Mutations in a nanobody designed against a Flavobacteriaceae ribosome-associated protein

The binder covers a surface formed by the start of a β-strand, a neighbouring proline- and glycine-containing loop, and the C-terminal tail of the target, a sigma-54 modulation protein-like ribosome-associated protein from Flavobacteriaceae. All structures and effects on binding described here come from computation, not experiment.

Target sequence: METIFEFVNIDKSENLEAFTQKKLNKLETKYDWIVRANIFFKRDENKKPNGYITEVRLSAPGPEIFAQSDENSFEASIAETTRDLDRQCEKRKAKMSTH

Starting nanobody: QVQLVESGGRLVQTGGSLRLSCAASGDTSNIYYMGWFRQAPGKEREFVAAIRWDSGSTYYADSVAGRFTISRDNAKNTVALQMNSLKPEDTAIYYCAALSLSKSSPSKTYWGQGTQVTVSS

Here is the predicted structure of the unmutated complex.
Amino acid sequence: METIFEFVNIDKSENLEAFTQKKLNKLETKYDWIVRANIFFKRDENKKPNGYITEVRLSAPGPEIFAQSDENSFEASIAETTRDLDRQCEKRKAKMSTH
Amino acid sequence: QVQLVESGGRLVQTGGSLRLSCAASGDTSNIYYMGWFRQAPGKEREFVAAIRWDSGSTYYADSVAGRFTISRDNAKNTVALQMNSLKPEDTAIYYCAALSLSKSSPSKTYWGQGTQVTVSS
Repeated sequence: METIFEFVNIDKSENLEAFTQKKLNKLETKYDWIVRANIFFKRDENKKPNGYITEVRLSAPGPEIFAQSDENSFEASIAETTRDLDRQCEKRKAKMSTH
Repeated sequence: QVQLVESGGRLVQTGGSLRLSCAASGDTSNIYYMGWFRQAPGKEREFVAAIRWDSGSTYYADSVAGRFTISRDNAKNTVALQMNSLKPEDTAIYYCAALSLSKSSPSKTYWGQGTQVTVSS
């Protein structure tokens, strides 16, 4: 799975990328038909103590799979967003087989 | 832009077979997957099968594995779905889909108009 990170008007964080990549690697183990993840980190200071927004778009067969969460830390919004993606991927139920 | 045209949907008996075809035209150079989705009345559109365009690797929903076979003809930009041992629960509109992916742009999924498959008892 290709991963593309974007920090929207906030400083890049290698720690957030690594944390997110670890979560997405677990998803890829279950759903090996995912081609690309586009990850966006946004901060909305008007939403304190929340406003740590993680958005992920998955490129896969069929419609794009999209999830977004707004939490009180990026780690929390990453975790919630990846749980949402897992629920949606399970509904897609694409099973990889080489025939 | 990519245009997809499905064909082959019709009424068949339980236990019968049917072959669907989908032809892609337009800017097909960035197609990464082609495949089939289906939608029964009152249900969400669900994945059926896909084929990876570069490798020919195939993927199937559990409900159709072993009964359906997806195949491609790269020279003609076509994909086909061979459906065997058809059941009434396979009744749906079948949509061809193509995922287009370039290195630096958002992915885009193209859809055909759909072809009706009806499996009677």

Residues are numbered sequentially along each chain, not by an antibody scheme. Every mutation is in the binder. Each variant is built on and compared with the template, the best design up to that point.

Variant 1. L101→W enlarges a CDR3 leucine that rests against target V35 and R36. With this mutation present, the binder's hold on the target is predicted to loosen, and the template is kept. The tryptophan cannot be placed reliably, so contacts do not reveal why it fares poorly in this template.

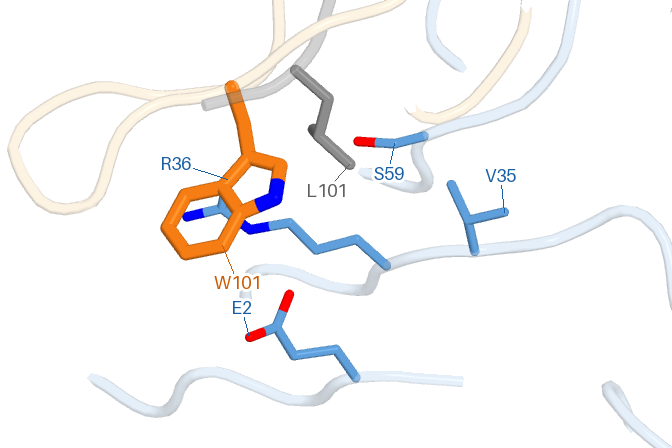
L101→W near target E2, V35, R36 and S59, with the old side chain gray, the new one orange and target residues blue. Here and below, any dashes link polar atoms that lie close in one sampled model; the text counts only contacts that most of the models share.

Variant 2. A50→H replaces a CDR2 alanine that touches target P61. The predicted affinity trails the template's by a wide margin, and alanine stays. No dependable pose emerges for the histidine. A methyl group plausibly leaves room for the target's proline where a larger, polar ring does not.

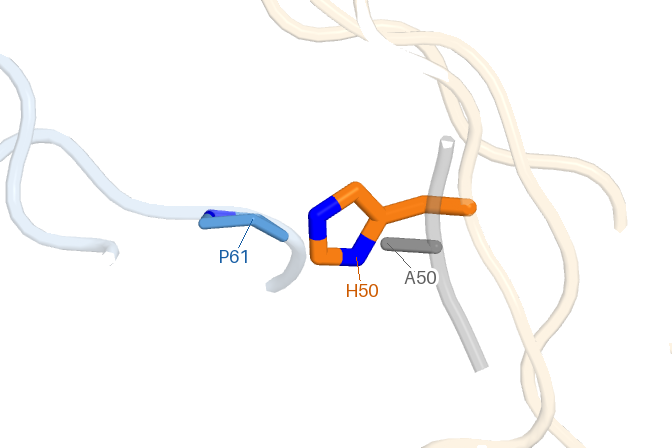
A50→H beside target P61.

Variant 3. Y33→P removes a CDR1 tyrosine lying against target V35 and P61. Given this mutation, the model expects diminished binding, so it is dropped. The proline's placement is uncertain. It probably cannot span these nonpolar residues as an aromatic ring can, and it may also distort the binder's backbone.

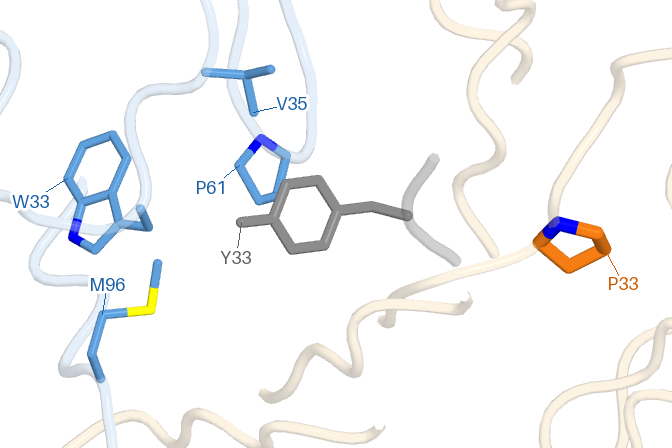
Y33→P, with the variant laid onto the earlier pose, near target W33, V35, P61 and M96.

Variant 4. T58→R alters a CDR2 threonine that pairs backbone to backbone with target S97 and hydrogen-bonds to the backbone of target H99. Predicted affinity improves, and the variant becomes the template. Arginine makes the same bonds to the target's tail, so the contacts leave the gain unexplained.

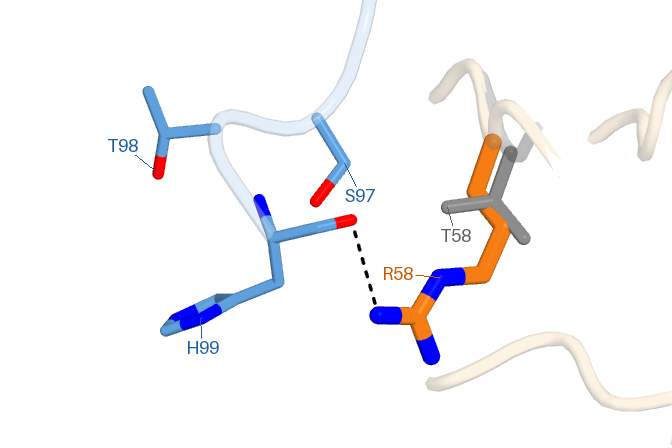
T58→R beside target S97, T98 and H99.

Variant 5. Y59→M exchanges a CDR2 tyrosine that now contacts target W33, K95 and M96. In predicted binding, the advantage goes to the template, which is retained. Methionine touches target W33, P61 and M96. Elsewhere, binder Y33 loses a hydrogen bond to the target W33 backbone, binder F37 leaves target R92, and binder D62 loses its salt bridge with target K95. A flexible chain may brace this region less well than a flat ring.

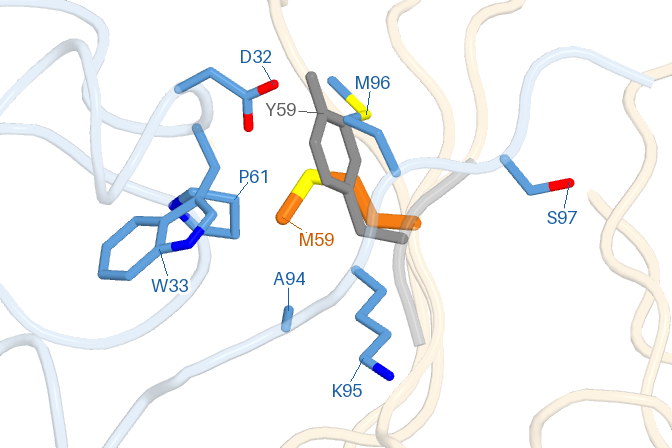
Y59→M among target D32, W33, P61 and A94 to S97.

Variant 6. K108→Y changes a CDR3 lysine with no stable target contact. With tyrosine present, the binder's hold is expected to tighten, and the mutation is carried forward. The ring lies against target P61 and G62, and the residue hydrogen-bonds to the P61 backbone. The pose shifts: binder F47 moves from target A94 onto P61 and G62, binder Y33 reaches target A60, and binder F37 leaves target P61 and R92. Tyrosine likely suits this loop because proline and glycine offer flat surfaces for a ring, along with accessible backbone for a polar group.

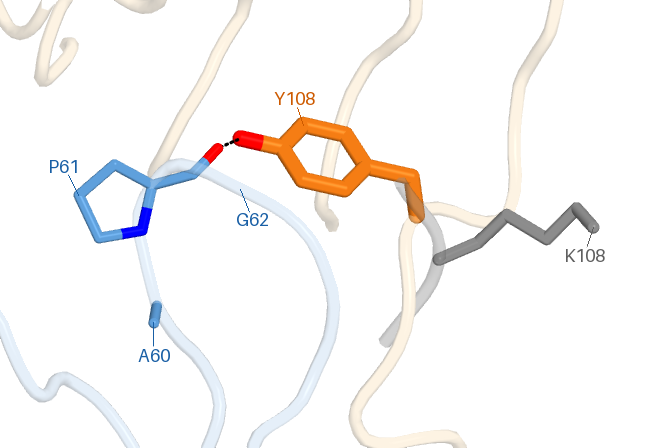
K108→Y beside target A60, P61 and G62.

Variant 7. R58→K swaps the CDR2 arginine, which in the shifted pose only grazes target S97, T98 and H99. The predicted affinity roughly equals the template's, and arginine stays. Lysine brushes the same residues just as lightly, suggesting that either long, basic side chain serves at this peripheral position.

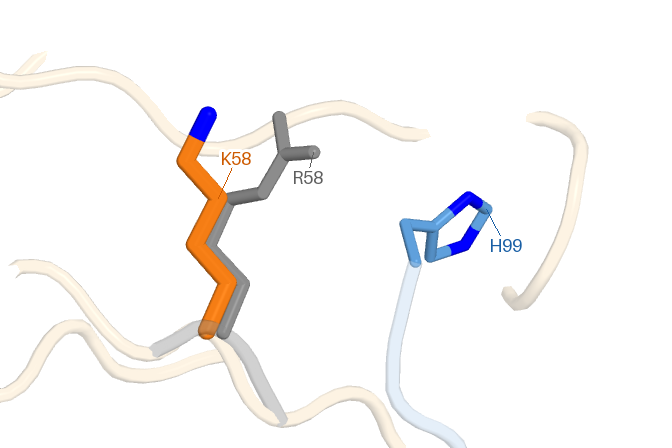
R58→K near target H99.

Variant 8. R52→Y replaces a CDR2 arginine that hydrogen-bonds to the backbone of target D32. The model expects greatly diminished binding, and the mutation is discarded. Tyrosine bonds to the target W33 backbone and covers target V35 and P61. Binder Y33 meanwhile loses its own bond to that backbone and its contacts with target V35 and A60. The new ring appears to compete with this neighbour while giving up arginine's reach to D32, and contacts gained by binder F47, D62 and L99 do not compensate.

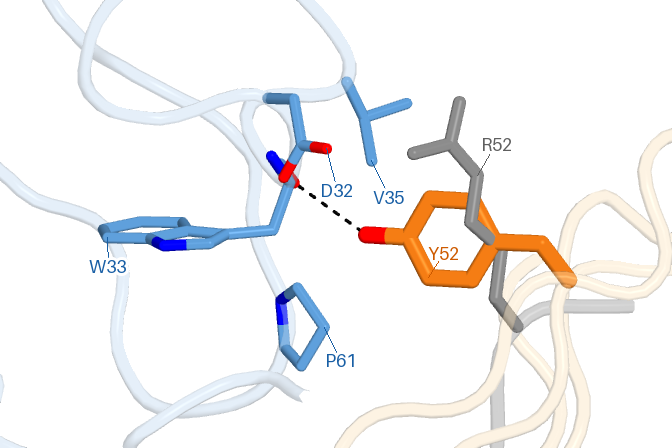
R52→Y among target D32, W33, V35 and P61.

Variant 9. L99→Q and L101→W are made together in CDR3, where L99 touches target S59 and L101 lies against target R36 and bonds to it through the backbone. Predicted affinity improves, and both mutations enter the template. Q99 hydrogen-bonds to the target A60 backbone, while W101 contacts target I4 and R36. Binder Y32, R52 and D62 gain contacts, although binder K103, S104 and P106 lose backbone bonds. Glutamine's amide plausibly suits the exposed backbone of the target loop, but neither mutation can be credited separately. Tryptophan alone was unfavorable in variant 1, so its effect may depend on glutamine or on the intervening changes.

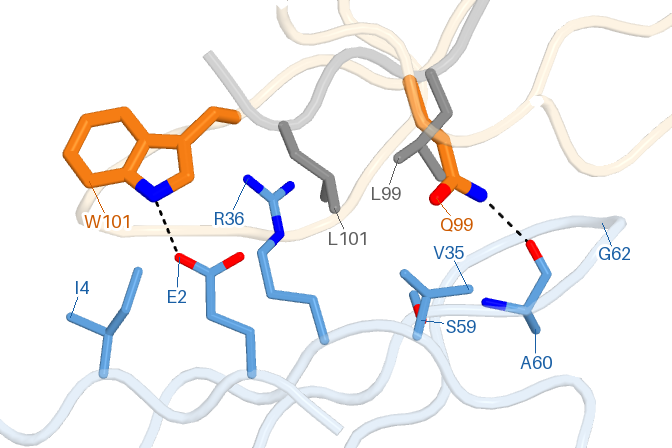
L99→Q and L101→W near target E2, I4, V35, R36, S59, A60 and G62.

Variant 10. K103→R and Y108→H alter two CDR3 residues: K103 bonds through its backbone to target N38, and Y108 covers target P61 and G62 and bonds to the P61 backbone. Predicted binding strongly favors the template, which is kept. R103 only skims target I4 and F40, H108 has no lasting contact, and binder F37, F47 and Y59 each lose some contact. Removal of the tyrosine is a plausible cause in light of variant 6, but the two effects are not separated.

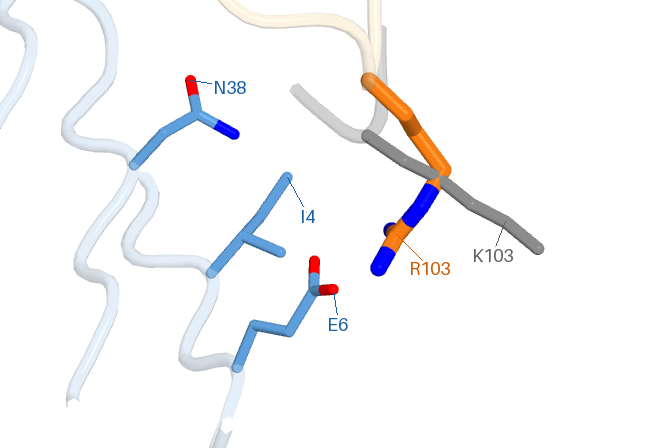
K103→R near target I4, E6 and N38.

Variant 11. S107→W enlarges a CDR3 serine that touches target E64. With tryptophan here, the binder's hold is predicted to loosen sharply, and serine remains. The new residue contacts target S59 and E64 and hydrogen-bonds to E64. Binder P106, however, trades target L58 for N38, and binder K103 loses its backbone bond to N38. The rigid, bulky ring may make its contacts at the expense of the surrounding loop's fit.

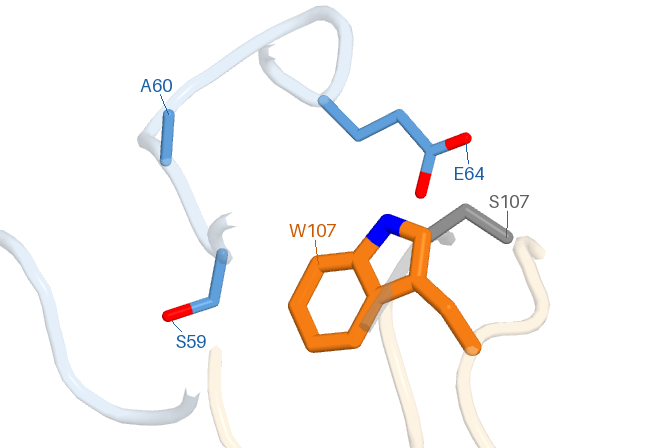
S107→W beside target S59, A60 and E64.

Variant 12. S100→Q and P106→R replace a CDR3 serine that scarcely reaches target R36 and a proline nestled among target R36, R57, L58, S59 and E64. The predicted affinity falls far behind the template's, and neither mutation is kept. Neither new residue holds a steady contact, and binder K103 loses its bond to target N38. Losing the compact proline and bringing a positive charge toward the target's arginines could explain this, although the glutamine may contribute.

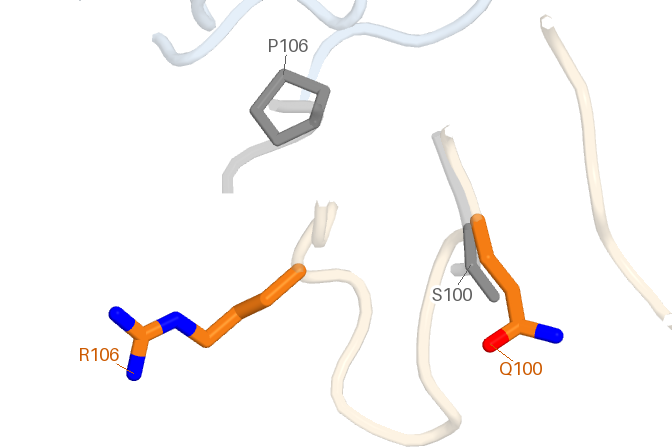
S100→Q and P106→R, with the old binder laid onto the new pose and no target residue close enough to draw.

Variant 13. S104→T adds a methyl group to a CDR3 serine in faint contact with target N38, F40 and R57. The model expects essentially unaltered binding, and the template stands. Threonine touches the same residues just as faintly, so the extra methyl probably finds little to cover.

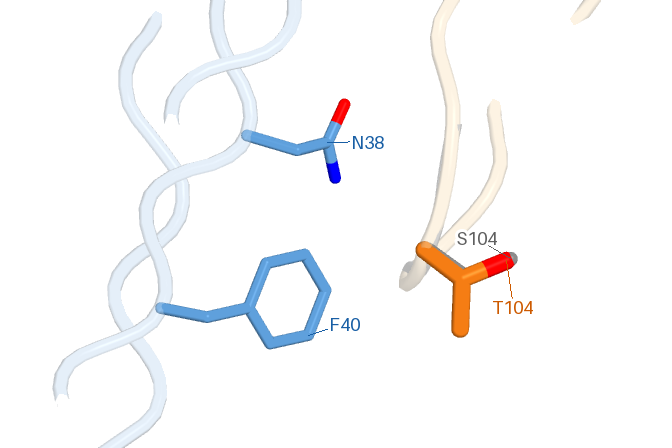
S104→T near target N38 and F40.

Variant 14. S102→W replaces a CDR3 serine whose backbone bonds to target N38. Predicted affinity holds about steady, and the mutation is not adopted. The tryptophan makes no persistent contact. Binder K103 switches its backbone bond from target N38 to R36, and binder W101 gains a backbone bond to R36 and contact with target V35. The loop seems able to exchange one set of backbone bonds for another at little cost.

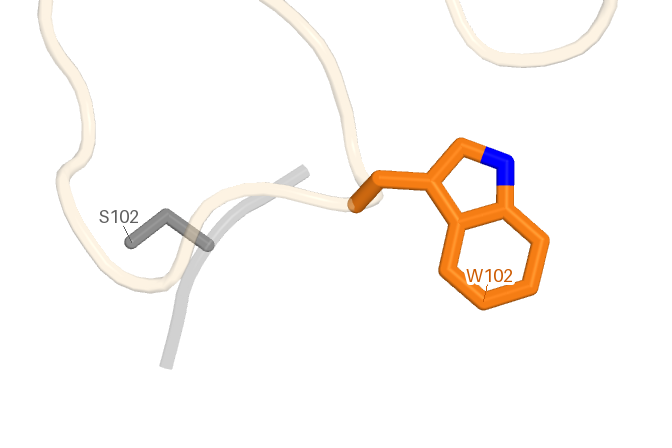
S102→W, with the old binder laid onto the new pose and no target residue within drawing range.

Variant 15. R52→S and Y59→G shorten two CDR2 residues. R52 bonds to the target D32 backbone and touches target V35, while Y59 contacts target W33, P61, M96 and T98. The template has a large advantage in predicted binding and is retained. S52 has no stable contact, and G59 merely brushes target P61, S97 and T98. Binder Y60 and D62 also lose contacts with the target's tail. Both mutations may contribute, since variants 5 and 8 showed each position to be sensitive.

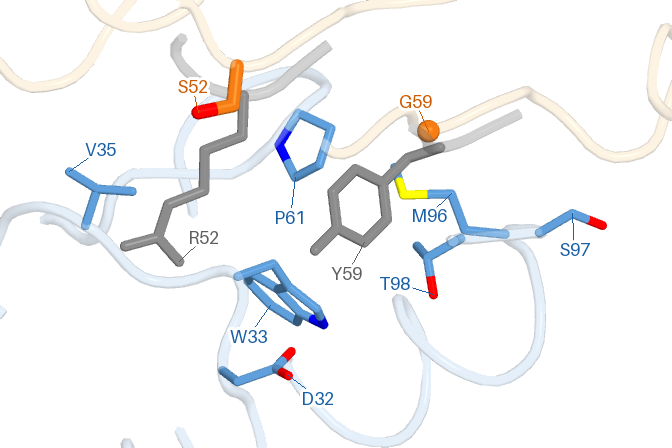
R52→S and Y59→G near target D32, W33, V35, P61 and M96 to T98.

Variant 16. W101→P removes the CDR3 indole that lies against target I4 and R36. With proline present, the binder's hold is predicted to stay about the same, and tryptophan is kept. Proline still touches R36 but no longer reaches I4. The large ring and its I4 contact therefore seem dispensable in this template.

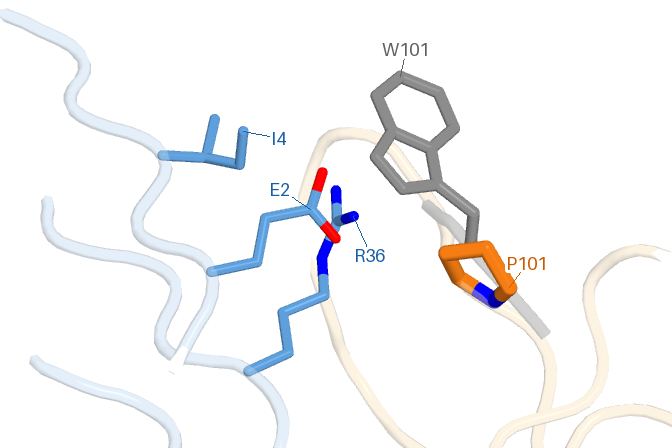
W101→P near target E2, I4 and R36.

Variant 17. K103→S shortens the CDR3 lysine whose backbone bonds to target N38. The predicted affinity exceeds the template's, and the mutation is carried forward. The backbone of S103 bonds instead to target R36, as does that of binder S104, and binder P106 gains contact with target N38. A small, uncharged residue may let the loop settle around the arginine without charge repulsion. The switch of partner alone is unlikely to account for the gain, as it also occurred in variant 14.

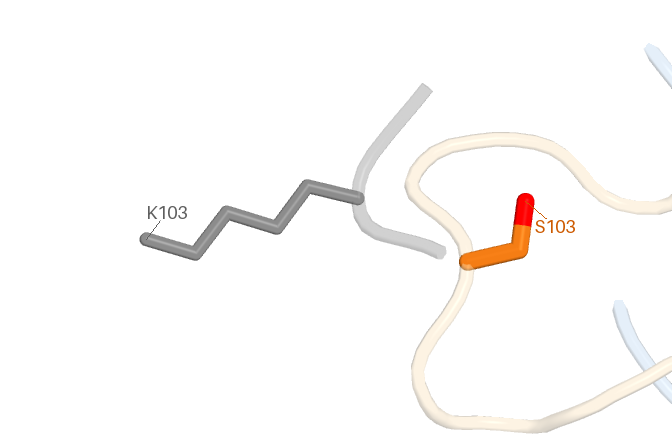
K103→S, with the old binder laid onto the new pose and no target residue near enough to show.

Variant 18. S105→I replaces a CDR3 serine whose backbone bonds to target R36. The model expects little change in binding, and serine stays. Isoleucine lacks that bond and only grazes target R36 and E64, while binder S107 now hydrogen-bonds to E64 rather than simply resting against it. The lost and gained bonds may roughly cancel.

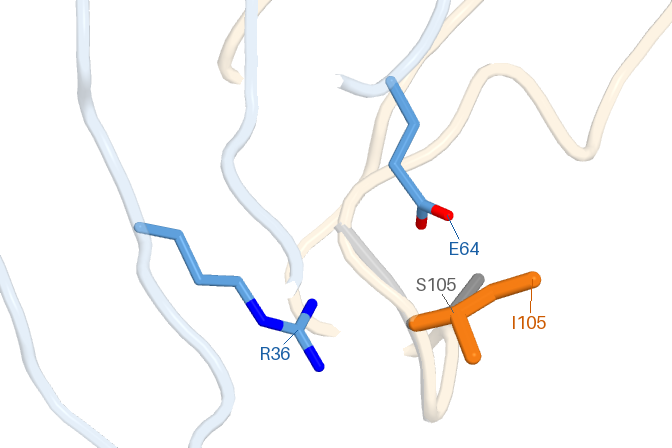
S105→I near target R36 and E64.

Variant 19. S107→R places a basic residue where the CDR3 serine touches target E64. Predicted affinity is nearly unchanged, and the template is kept. Arginine lies against E64 without forming a salt bridge, and binder S105 loses its backbone bond to target R36. Flexibility may let this long side chain fit where the tryptophan of variant 11 was costly.

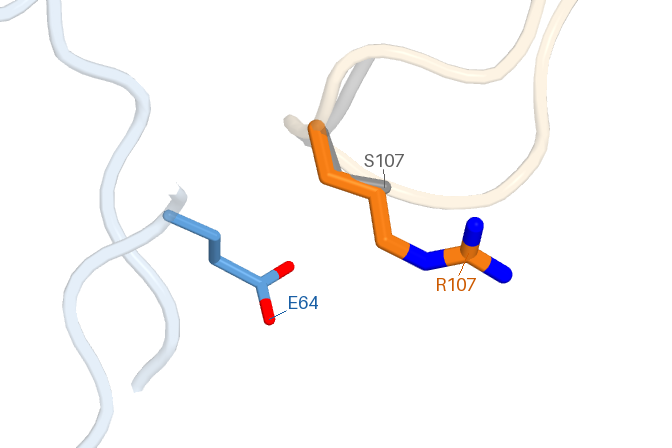
S107→R beside target E64.

The best design overall is variant 17, which carries T58→R, L99→Q, L101→W, K103→S and K108→Y. It is predicted to bind far better than the starting nanobody, and its interface is modelled with confidence.

Final nanobody: QVQLVESGGRLVQTGGSLRLSCAASGDTSNIYYMGWFRQAPGKEREFVAAIRWDSGSRYYADSVAGRFTISRDNAKNTVALQMNSLKPEDTAIYYCAAQSWSSSSPSYTYWGQGTQVTVSS

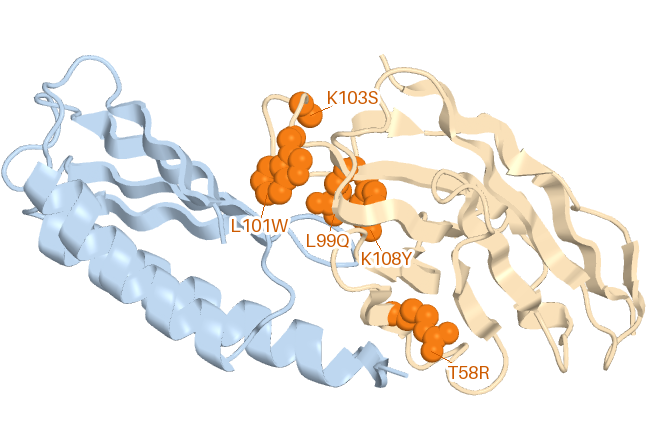
The final complex, with the target pale blue, the binder pale orange and the side chains that differ from the start as orange spheres.

The predictions favor a binder that surrounds the target's A60 to P63 loop with aromatic rings, supplied by binder Y33, F37, F47, Y59 and Y108, and leaves room for target P61 with a small residue at binder position 50. Polar groups meet the target's exposed backbone: binder R52 at D32, binder Y33 at W33, binder Q99 at A60 and binder Y108 at P61. Binder Y60 and D62 pair with the backbone of the target's tail, and arginine or lysine suits nearby binder position 58.

At target R36, the predictions favor a CDR3 that offers backbone hydrogen bonds, with serine rather than lysine at binder position 103 and the compact P106 beside it. Binder positions 101, 102, 104 and 105 tolerate the substitutions tried in the later templates. The predictions weigh against removing the rings at binder positions 33 and 59 and against histidine at 50, tyrosine at 52 or tryptophan at 107. Replacing binder P106 or Y108 also looks risky, although each was replaced only alongside another mutation. New contacts are not expected to help when they unseat those of neighbouring residues.